# Mutating a minibinder against DinB

The target is the damage-inducible protein DinB from Bacillaceae.

Target sequence: MFRQMEDFVHVWERETAQTSKLLSYLSDESLSQKVAPDHFTLEKLGVHLSQAITFMMSSAGLDLAPLEEHDAYNANEIKALYEQTANGFVRVLQEQWNDEKLSETTTFFGSETTYGSILYLLLQHQTHHRGQMTVLMRQAGLTVPGMVGPSREEWAAMKG

Starting binder: MTIRERLKAFLEAAVNYRKRFGKGAKYLIETAVMLFKDNFPEVPDKKVEKLKIELLEEIKKENQ

A model of the two together, with the target as the first chain:
């Protein structure tokens, strides 16, 4: 779990830059790609990265502006939404939460945890779905950037 | 807590988010279900779908 806001912000900025880079390789033609008929499309996974930030952190009590709702997203819109959401979230987070908050306990989706652990869960969730997207992008024949997700060393440093 | 109670917590968060901001994306329920499945991967998808339907009706009645 995170106990210092600066540690989270540093990792978040690195991870969002990598995710933004990945999203820049999306094409509109690839957005219907999915692993199997009952799985989410690449479009839905890309939009979910942003929706999950707002949903999880609003549920944790952060006062975030709601996302603009669209029925469908093209590749450029997915990237723009992500950049706006990820950057807006971290700015609001730094305004509303401090280091002492991160050690406080709360109930999150029916479970007792800390605010620092919620930030760690958000990061894990983001990395997990980004990994799913790299697989779908390769299946769609897209170029996948060489650095996707944290290295083993970066994960070890984040756990401290 | 039971699996049913845990899923209800995710769905209530989605419903409350929709109410708080007026117009909610249809994706809020889907987002809540995806997060639940990430945390409880052992629960079969068929059971999650059945519980989702029952719980959304229950939440709707509680909010009337």
């Amino acid at each position: 779990m995170f106990r210092q806001m600066e540690d989270f912000v540093h990792v978040w900025e690195r991870e969002t830059a990598q995710t933004s880079k990945l999203l820049s390789y999306l094409s509109d033609e690839s957005l219907s790609q999915k692993v199997a008929p009952d799985h989410f499309t690449l479009e839905k996974l890309g939009v979910h990265l942003s929706q999950a930030i707002t949903f999880m952190m609003s549920s944790a009590g952060l006062d975030l502006a709601p996302l603009e709702e669209h029925d469908a997203y093209n590749a450029n819109e997915i990237k723009a939404l992500y950049e706006q959401t990820a950057n807006g979230f971290v700015r609001v987070l730094q305004e509303q939460w401090n280091d002492e908050k991160l050690s406080e306990t709360t109930t999150f989706f029916g479970s007792e945890t800390t605010y620092g652990s919620i930030l760690y869960l958000l990061l894990q969730h983001q990395t997990h779905h980004r990994g799913q997207m790299t697989v779908l992008m390769r299946q769609a024949g897209l170029t996948v950037p060489g650095m996707v997700g944290p290295s083993r060393e970066e994960w070890a440093a984040m756990k401290g | 807590m039971t699996i049913r109670e845990r899923l209800k917590a995710f769905l209530e968060a989605a419903v409350n988010y929709r109410k708080r901001f007026g117009k909610g994306a249809k994706y809020l329920i889907e987002t809540a279900v995806m997060l639940f499945k990430d945390n409880f991967p052992e629960v079969p998808d068929k059971k999650v779908e059945k519980l989702k339907i029952e719980l959304l009706e229950e939440i709707k009645k509680e909010n009337q």

Every structure and every change in binding here comes from computation, not measurement.

## 1. A9P and A32Y

In the starting binder, our first reference, Ala9 in helix 1 rests on target Phe109, and Ala32 in helix 2 on target Phe55. What happens with A9P and A32Y?

Result: Predicted affinity falls. Pro9 adds target Gly110 and Tyr32 adds target His48, but binder Arg6 loses its hydrogen bond to target Ser111. Proline may distort the helix, or tyrosine may crowd the interface.

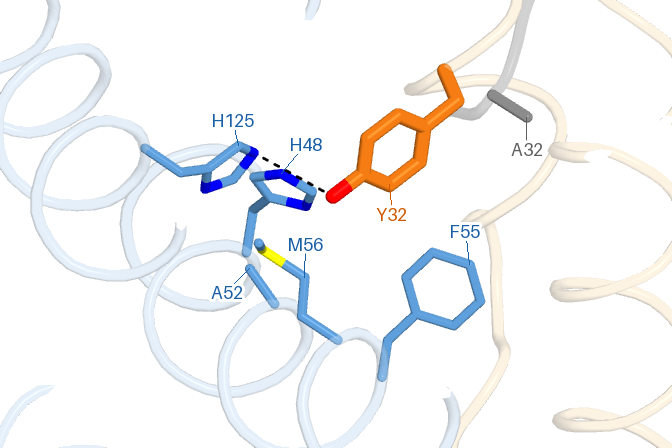
A32Y near target His48 and Phe55, with the old binder overlaid on the new pose: old side chain gray, new one orange, target residues blue. Dashes in these pictures mark polar contacts in a single prediction; the description keeps to bonds found in a majority of the models.

## 2. T31V and D38S

On helix 2, Thr31 lies against target His48 and Phe55, while Asp38 hydrogen-bonds to target His129. How do T31V and D38S fare?

Result: Predicted binding is stronger, and this variant becomes the reference. Val31 meets target Gln51 and Phe55, Ser38 only grazes target His128 and His129, and binder Tyr17 gains contacts with target Thr54, Leu64 and Ala65. Nonpolar valine may suit the neighboring ring better than threonine, though either mutation could be responsible.

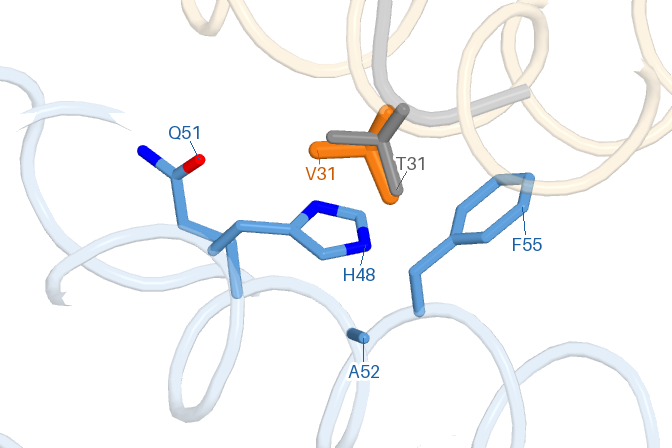
T31V beside target His48, Gln51 and Phe55.

## 3. A25G and Y27D

Binder loop residue Ala25 brushes target Pro66 and Glu69. Tyr27, in helix 2, contacts target Gln51, Leu67 and Glu69 and hydrogen-bonds to the Leu67 backbone. What follows from A25G and Y27D?

Result: The modelled interaction gets much weaker. Asp27 scarcely reaches target Gln51. Losing the ring and its hydrogen bond probably matters, and glycine may loosen the loop.

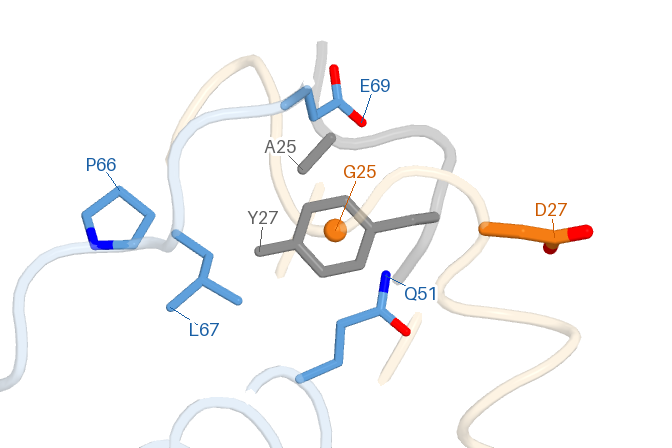
Y27D and A25G near target Gln51, Leu67 and Glu69.

## 4. F21V and E30D

Phe21 in helix 1 covers target Leu64, Ala65 and Pro66, and Glu30 in helix 2 forms a salt bridge with target Lys44. What if F21V and E30D shorten both?

Result: Predicted binding is weaker. Asp30 keeps the salt bridge, but Val21 retains only target Pro66, suggesting that the cost lies in covering less of that loop.

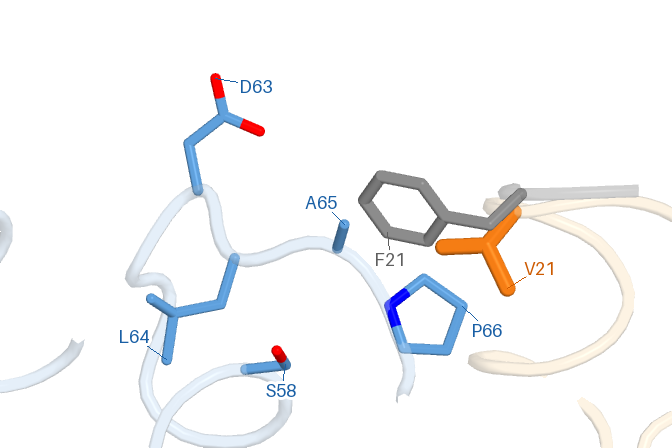
F21V beside target Leu64, Ala65 and Pro66.

## 5. L28N and V31A

In helix 2, Leu28 touches target Pro66, and Val31 touches target Gln51 and Phe55. What would you expect from L28N and V31A?

Result: Predicted affinity falls sharply. Both new residues contact target Phe55, but these positions give up Pro66 and Gln51. The loss of nonpolar bulk is a plausible cause.

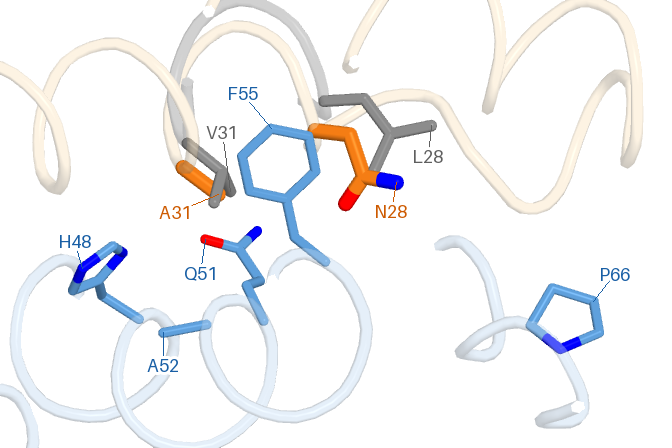
V31A and L28N near target Gln51, Phe55 and Pro66.

## 6. F10A and Y27F

Phe10 in helix 1 leans on target Phe109, and Tyr27 hydrogen-bonds to the backbone of target Leu67. F10A removes a ring and Y27F a hydroxyl: with what effect?

Result: This variant is expected to be a much weaker binder. Ala10 still touches target Phe109, while Phe27 sits against target Lys44 and Gln51 without the hydrogen bond. The hydroxyl may hold the ring in place, although F10A could also contribute.

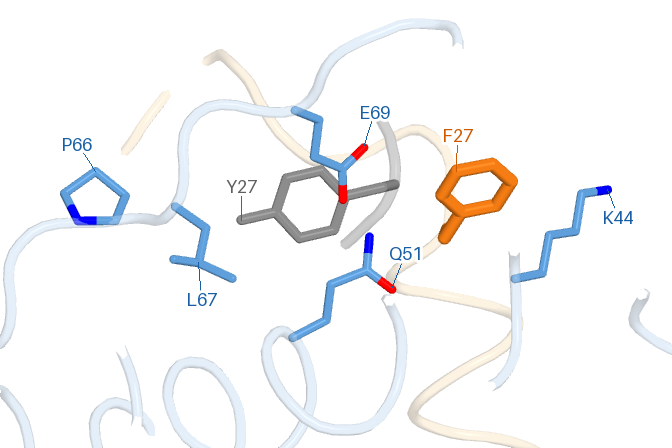
Y27F among target Lys44, Gln51 and Leu67.

## 7. A9S and F21L

Binder Ala9 contacts target Phe109, and binder Phe21 spans target Leu64 to Pro66. Where do A9S and F21L lead?

Result: They are predicted to impair binding greatly. Ser9 keeps its partner, but Leu21 holds only target Pro66, and binder Tyr17 loses hydrogen bonds to the target backbone. Leucine, like valine, seems a poor substitute for a flat ring here.

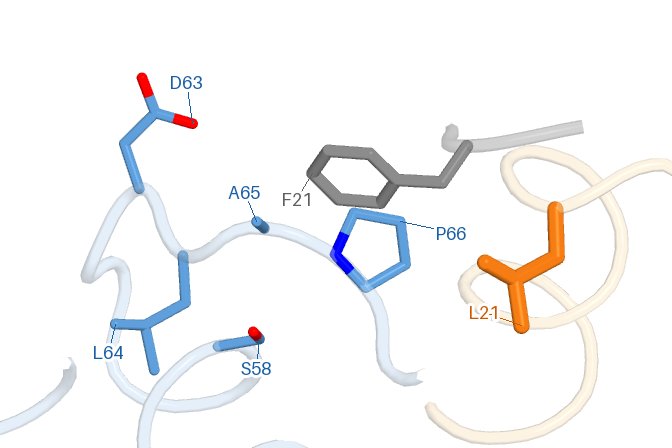
F21L beside target Leu64, Ala65 and Pro66.

## 8. Y27D and M34L

Binder Tyr27 reaches target Gln51, Leu67 and Glu69; farther along helix 2, Met34 rests on target Phe40 and His48. What about Y27D with M34L?

Result: Predicted binding is far weaker. Leu34 keeps both partners and adds target His129, whereas Asp27 makes only glancing contacts. The missing tyrosine is the likelier cause.

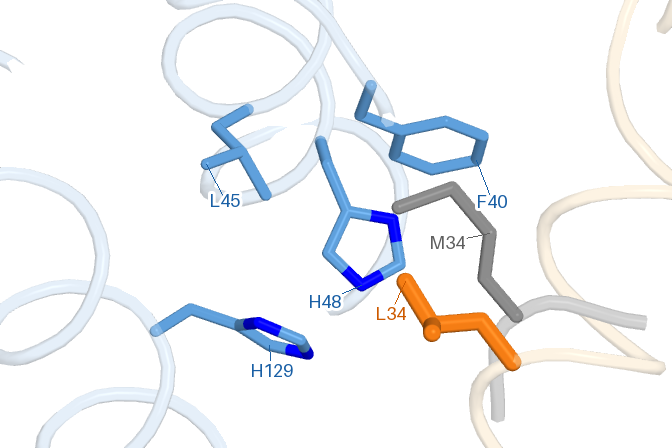
M34L among target Phe40, His48 and His129.

## 9. G24L and A25T

In the binder's loop, Gly24 and Ala25 both skim target Glu69, and Ala25 also skims Pro66. How do the bulkier G24L and A25T fare?

Result: The modelled interaction gets far weaker. Leu24 settles against target Glu69, Thr25 has no stable contact, and binder Tyr17 loses hydrogen bonds to the target backbone. The turn may need small residues to position the helices.

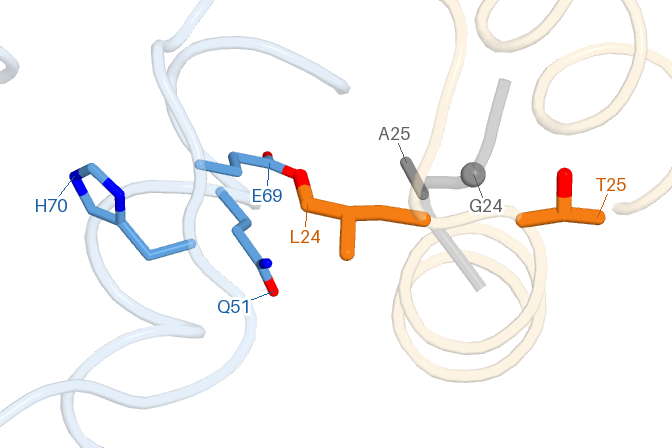
G24L and A25T near target Glu69 and His70, with the old binder overlaid on the new pose.

## 10. A25G and Y27N

Binder Ala25 lightly touches the target loop where binder Tyr27 makes its hydrogen bond. What happens when A25G is paired with the uncharged Y27N?

Result: Predicted affinity falls steeply. Gly25 has no lasting contact, and Asn27 hardly meets target Gln51. This suggests that charge alone does not explain the aspartate variants.

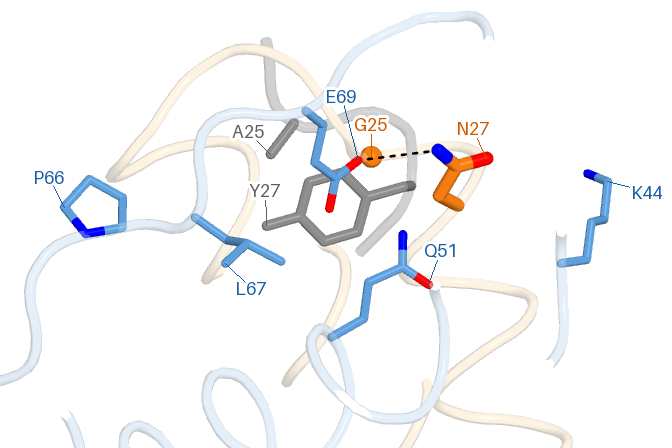
Y27N and A25G near target Gln51, Leu67 and Glu69.

## 11. K8R and F21Y

Lys8 in helix 1 has no regular partner, while Phe21 lies across target Leu64, Ala65 and Pro66. What do K8R and F21Y do?

Result: Predicted affinity rises, and both mutations enter the reference. Tyr21 preserves the ring's contacts and adds hydrogen bonds to target Asp63 and the Leu64 backbone. Loops often leave backbone groups free for such bonds. Since Arg8 makes no steady contact, the new hydroxyl is the probable, though not isolated, cause.

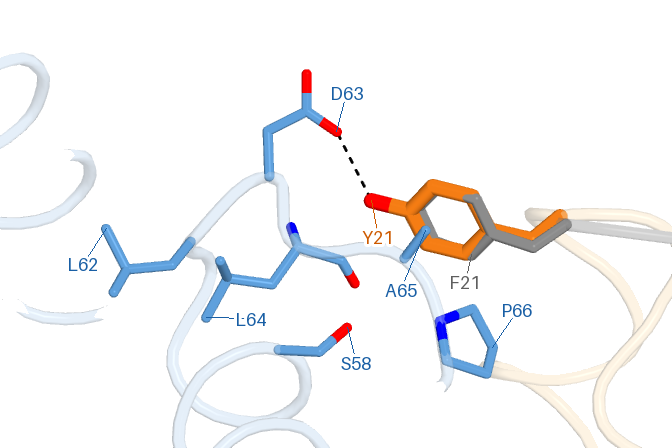
F21Y beside target Asp63, Leu64, Ala65 and Pro66.

## 12. E30Y and S38Q

In this reference, Glu30 pairs with target Lys44, and Ser38 hydrogen-bonds to target His129. What comes of E30Y and S38Q?

Result: Predicted binding is much weaker. Tyr30 lies against target Phe40, and Gln38 only brushes target Gln124 and His125. Both polar links are gone, and the new packing apparently cannot replace them.

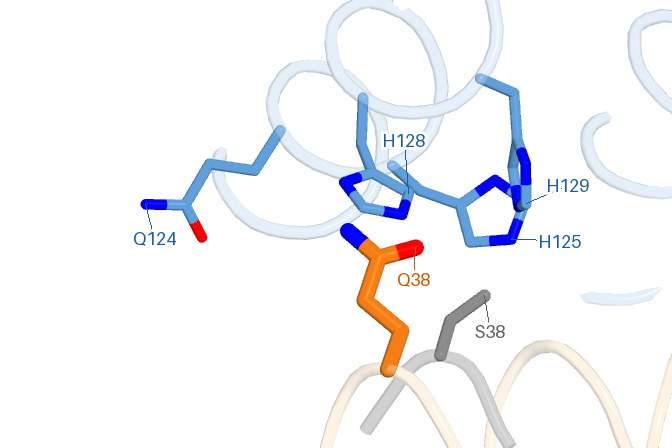
S38Q near target Gln124, His125 and His129.

## 13. Y21K and Y27V

Binder Tyr21 hydrogen-bonds to target Asp63 and Leu64, and binder Tyr27 to target Leu67. What if Y21K and Y27V replace both?

Result: The variant is expected to be a far weaker binder. Lys21 forms a salt bridge with target Asp63, and Val27 retains only target Glu69. A charge pair seems insufficient to offset the lost rings and backbone bonds.

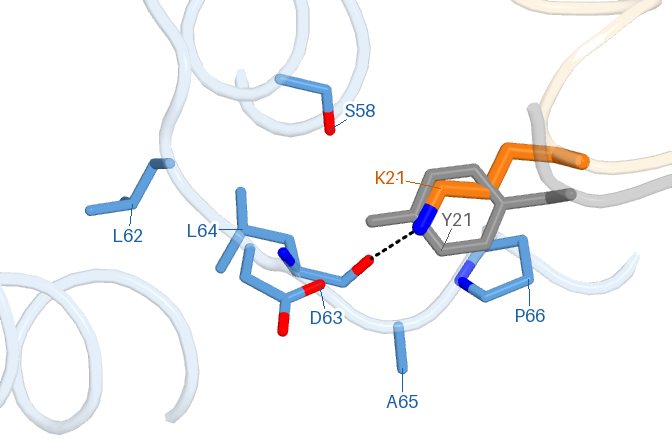
Y21K beside target Asp63, Leu64 and Pro66.

## 14. A25G and Y27D

Binder Ala25 now grazes target Glu69, while binder Tyr27 engages target Gln51, Leu67 and Glu69. How do A25G and Y27D behave with Tyr21 in the binder?

Result: Predicted affinity again falls sharply. The Gly25 backbone hydrogen-bonds to target Glu69, but Asp27 makes little contact. Tyr21 apparently cannot compensate for losing Tyr27.

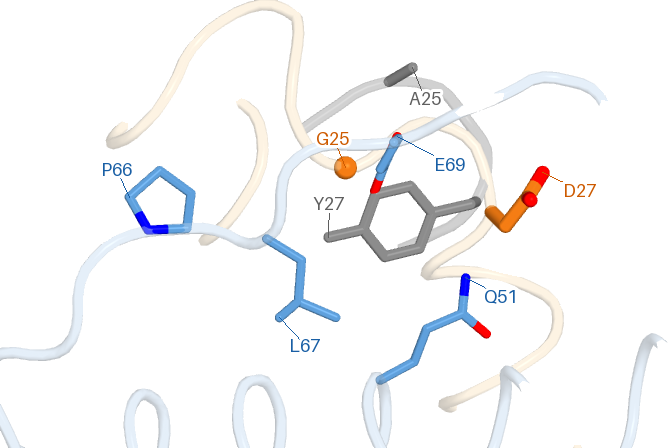
Y27D and A25G near target Gln51, Leu67 and Glu69.

## 15. R20A and Y21K

Arg20 in helix 1 forms a salt bridge with target Asp63, which binder Tyr21 also engages. What happens when R20A and Y21K move the positive charge along?

Result: The modelled interaction gets much weaker. Ala20 loses contact, and Lys21 takes over the salt bridge without covering target Leu64 to Pro66. That loop seems to need packing as well as charge.

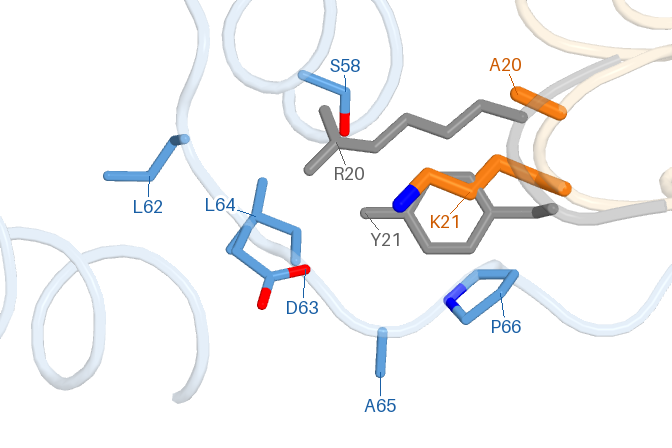
Y21K and R20A near target Asp63, Leu64 and Pro66.

## 16. R20H and Y27N

Binder Arg20 pairs with target Asp63, and binder Tyr27 bonds to the backbone of target Leu67. What is your guess for R20H and Y27N?

Result: They are predicted to impair binding severely. His20 finds no stable partner, and Asn27 offers only a bond from its backbone to target Glu69. Both mutations probably loosen the hold on this loop.

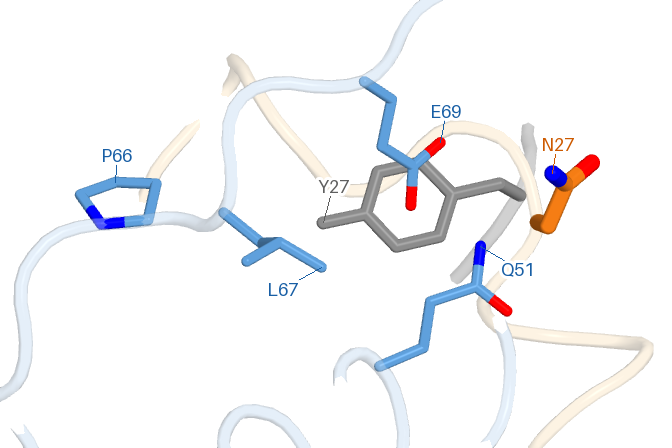
Y27N near target Gln51, Leu67 and Glu69.

## 17. A9R and F10H

Binder Ala9 and Phe10 both sit against target Phe109. What do the more polar A9R and F10H bring?

Result: Predicted binding is essentially unchanged, and the reference stays. Both residues still contact target Phe109, and Arg9 also reaches Gly110. This patch may tolerate varied side chains, unless opposing effects cancel.

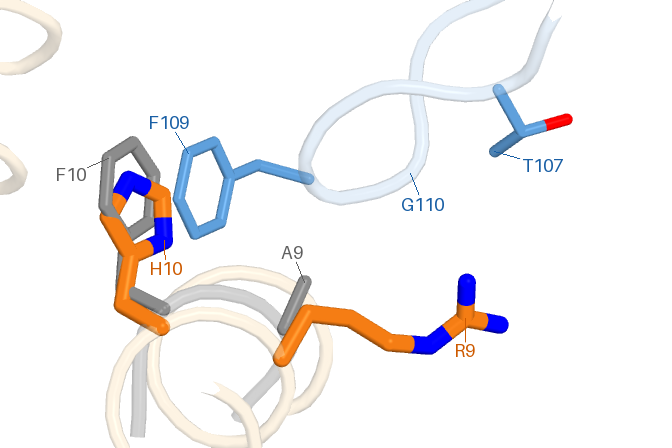
A9R and F10H beside target Phe109 and Gly110.

## 18. A13L and E30M

Ala13 in helix 1 nestles against target Phe55 and Phe109, and binder Glu30 pairs with target Lys44. How do A13L and E30M fare?

Result: Predicted binding is far weaker, and the binder cannot be placed reliably, so contacts offer no explanation. Leucine might crowd the target's rings, and methionine cannot form the salt bridge.

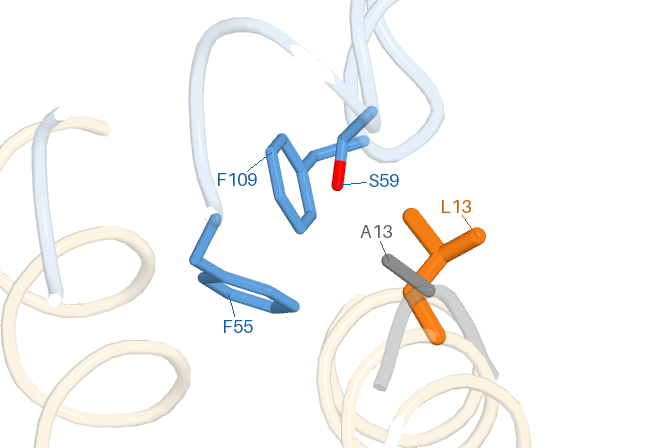
A13L near target Phe55, Ser59 and Phe109.

## What the predictions favor

The best design is variant 11, carrying K8R, F21Y, T31V and D38S. It is expected to be a much stronger binder than the start, and its interface is modelled with confidence.

Final binder: MTIRERLRAFLEAAVNYRKRYGKGAKYLIEVAVMLFKSNFPEVPDKKVEKLKIELLEEIKKENQ

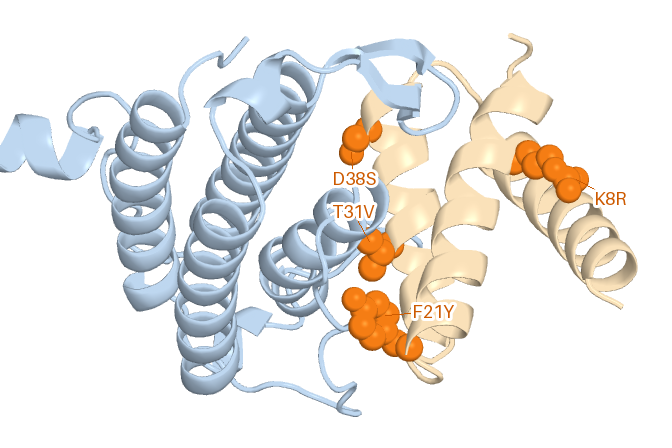
The final complex, with the target pale blue, the binder pale orange and side chains that differ from the start as orange spheres.

Because mutations come in pairs, preferences at single positions are inferences. Along the target loop from Asp63 to Glu69, the predictions favor tyrosines at binder positions 21 and 27, which combine ring packing with hydrogen bonds to the target backbone. Binder Tyr17, never mutated, does likewise, and loses such bonds in most variants predicted to be weaker.

Around target Phe55, they favor a nonpolar binder face: small Ala13, Ala14 and Ala32 alongside Val31 and Leu35, with Met34 against target Phe40 and His48. Binder Arg20, Glu30 and Ser38 supply polar links to target Asp63, Lys44 and His129, respectively. Binder positions 9 and 10 appear more permissive, at least toward arginine and histidine together.

The predictions argue against replacing the tyrosines, breaking the salt bridges, putting proline in helix 1, or adding bulk at binder positions 13 and 32 or in the turn at 24 and 25.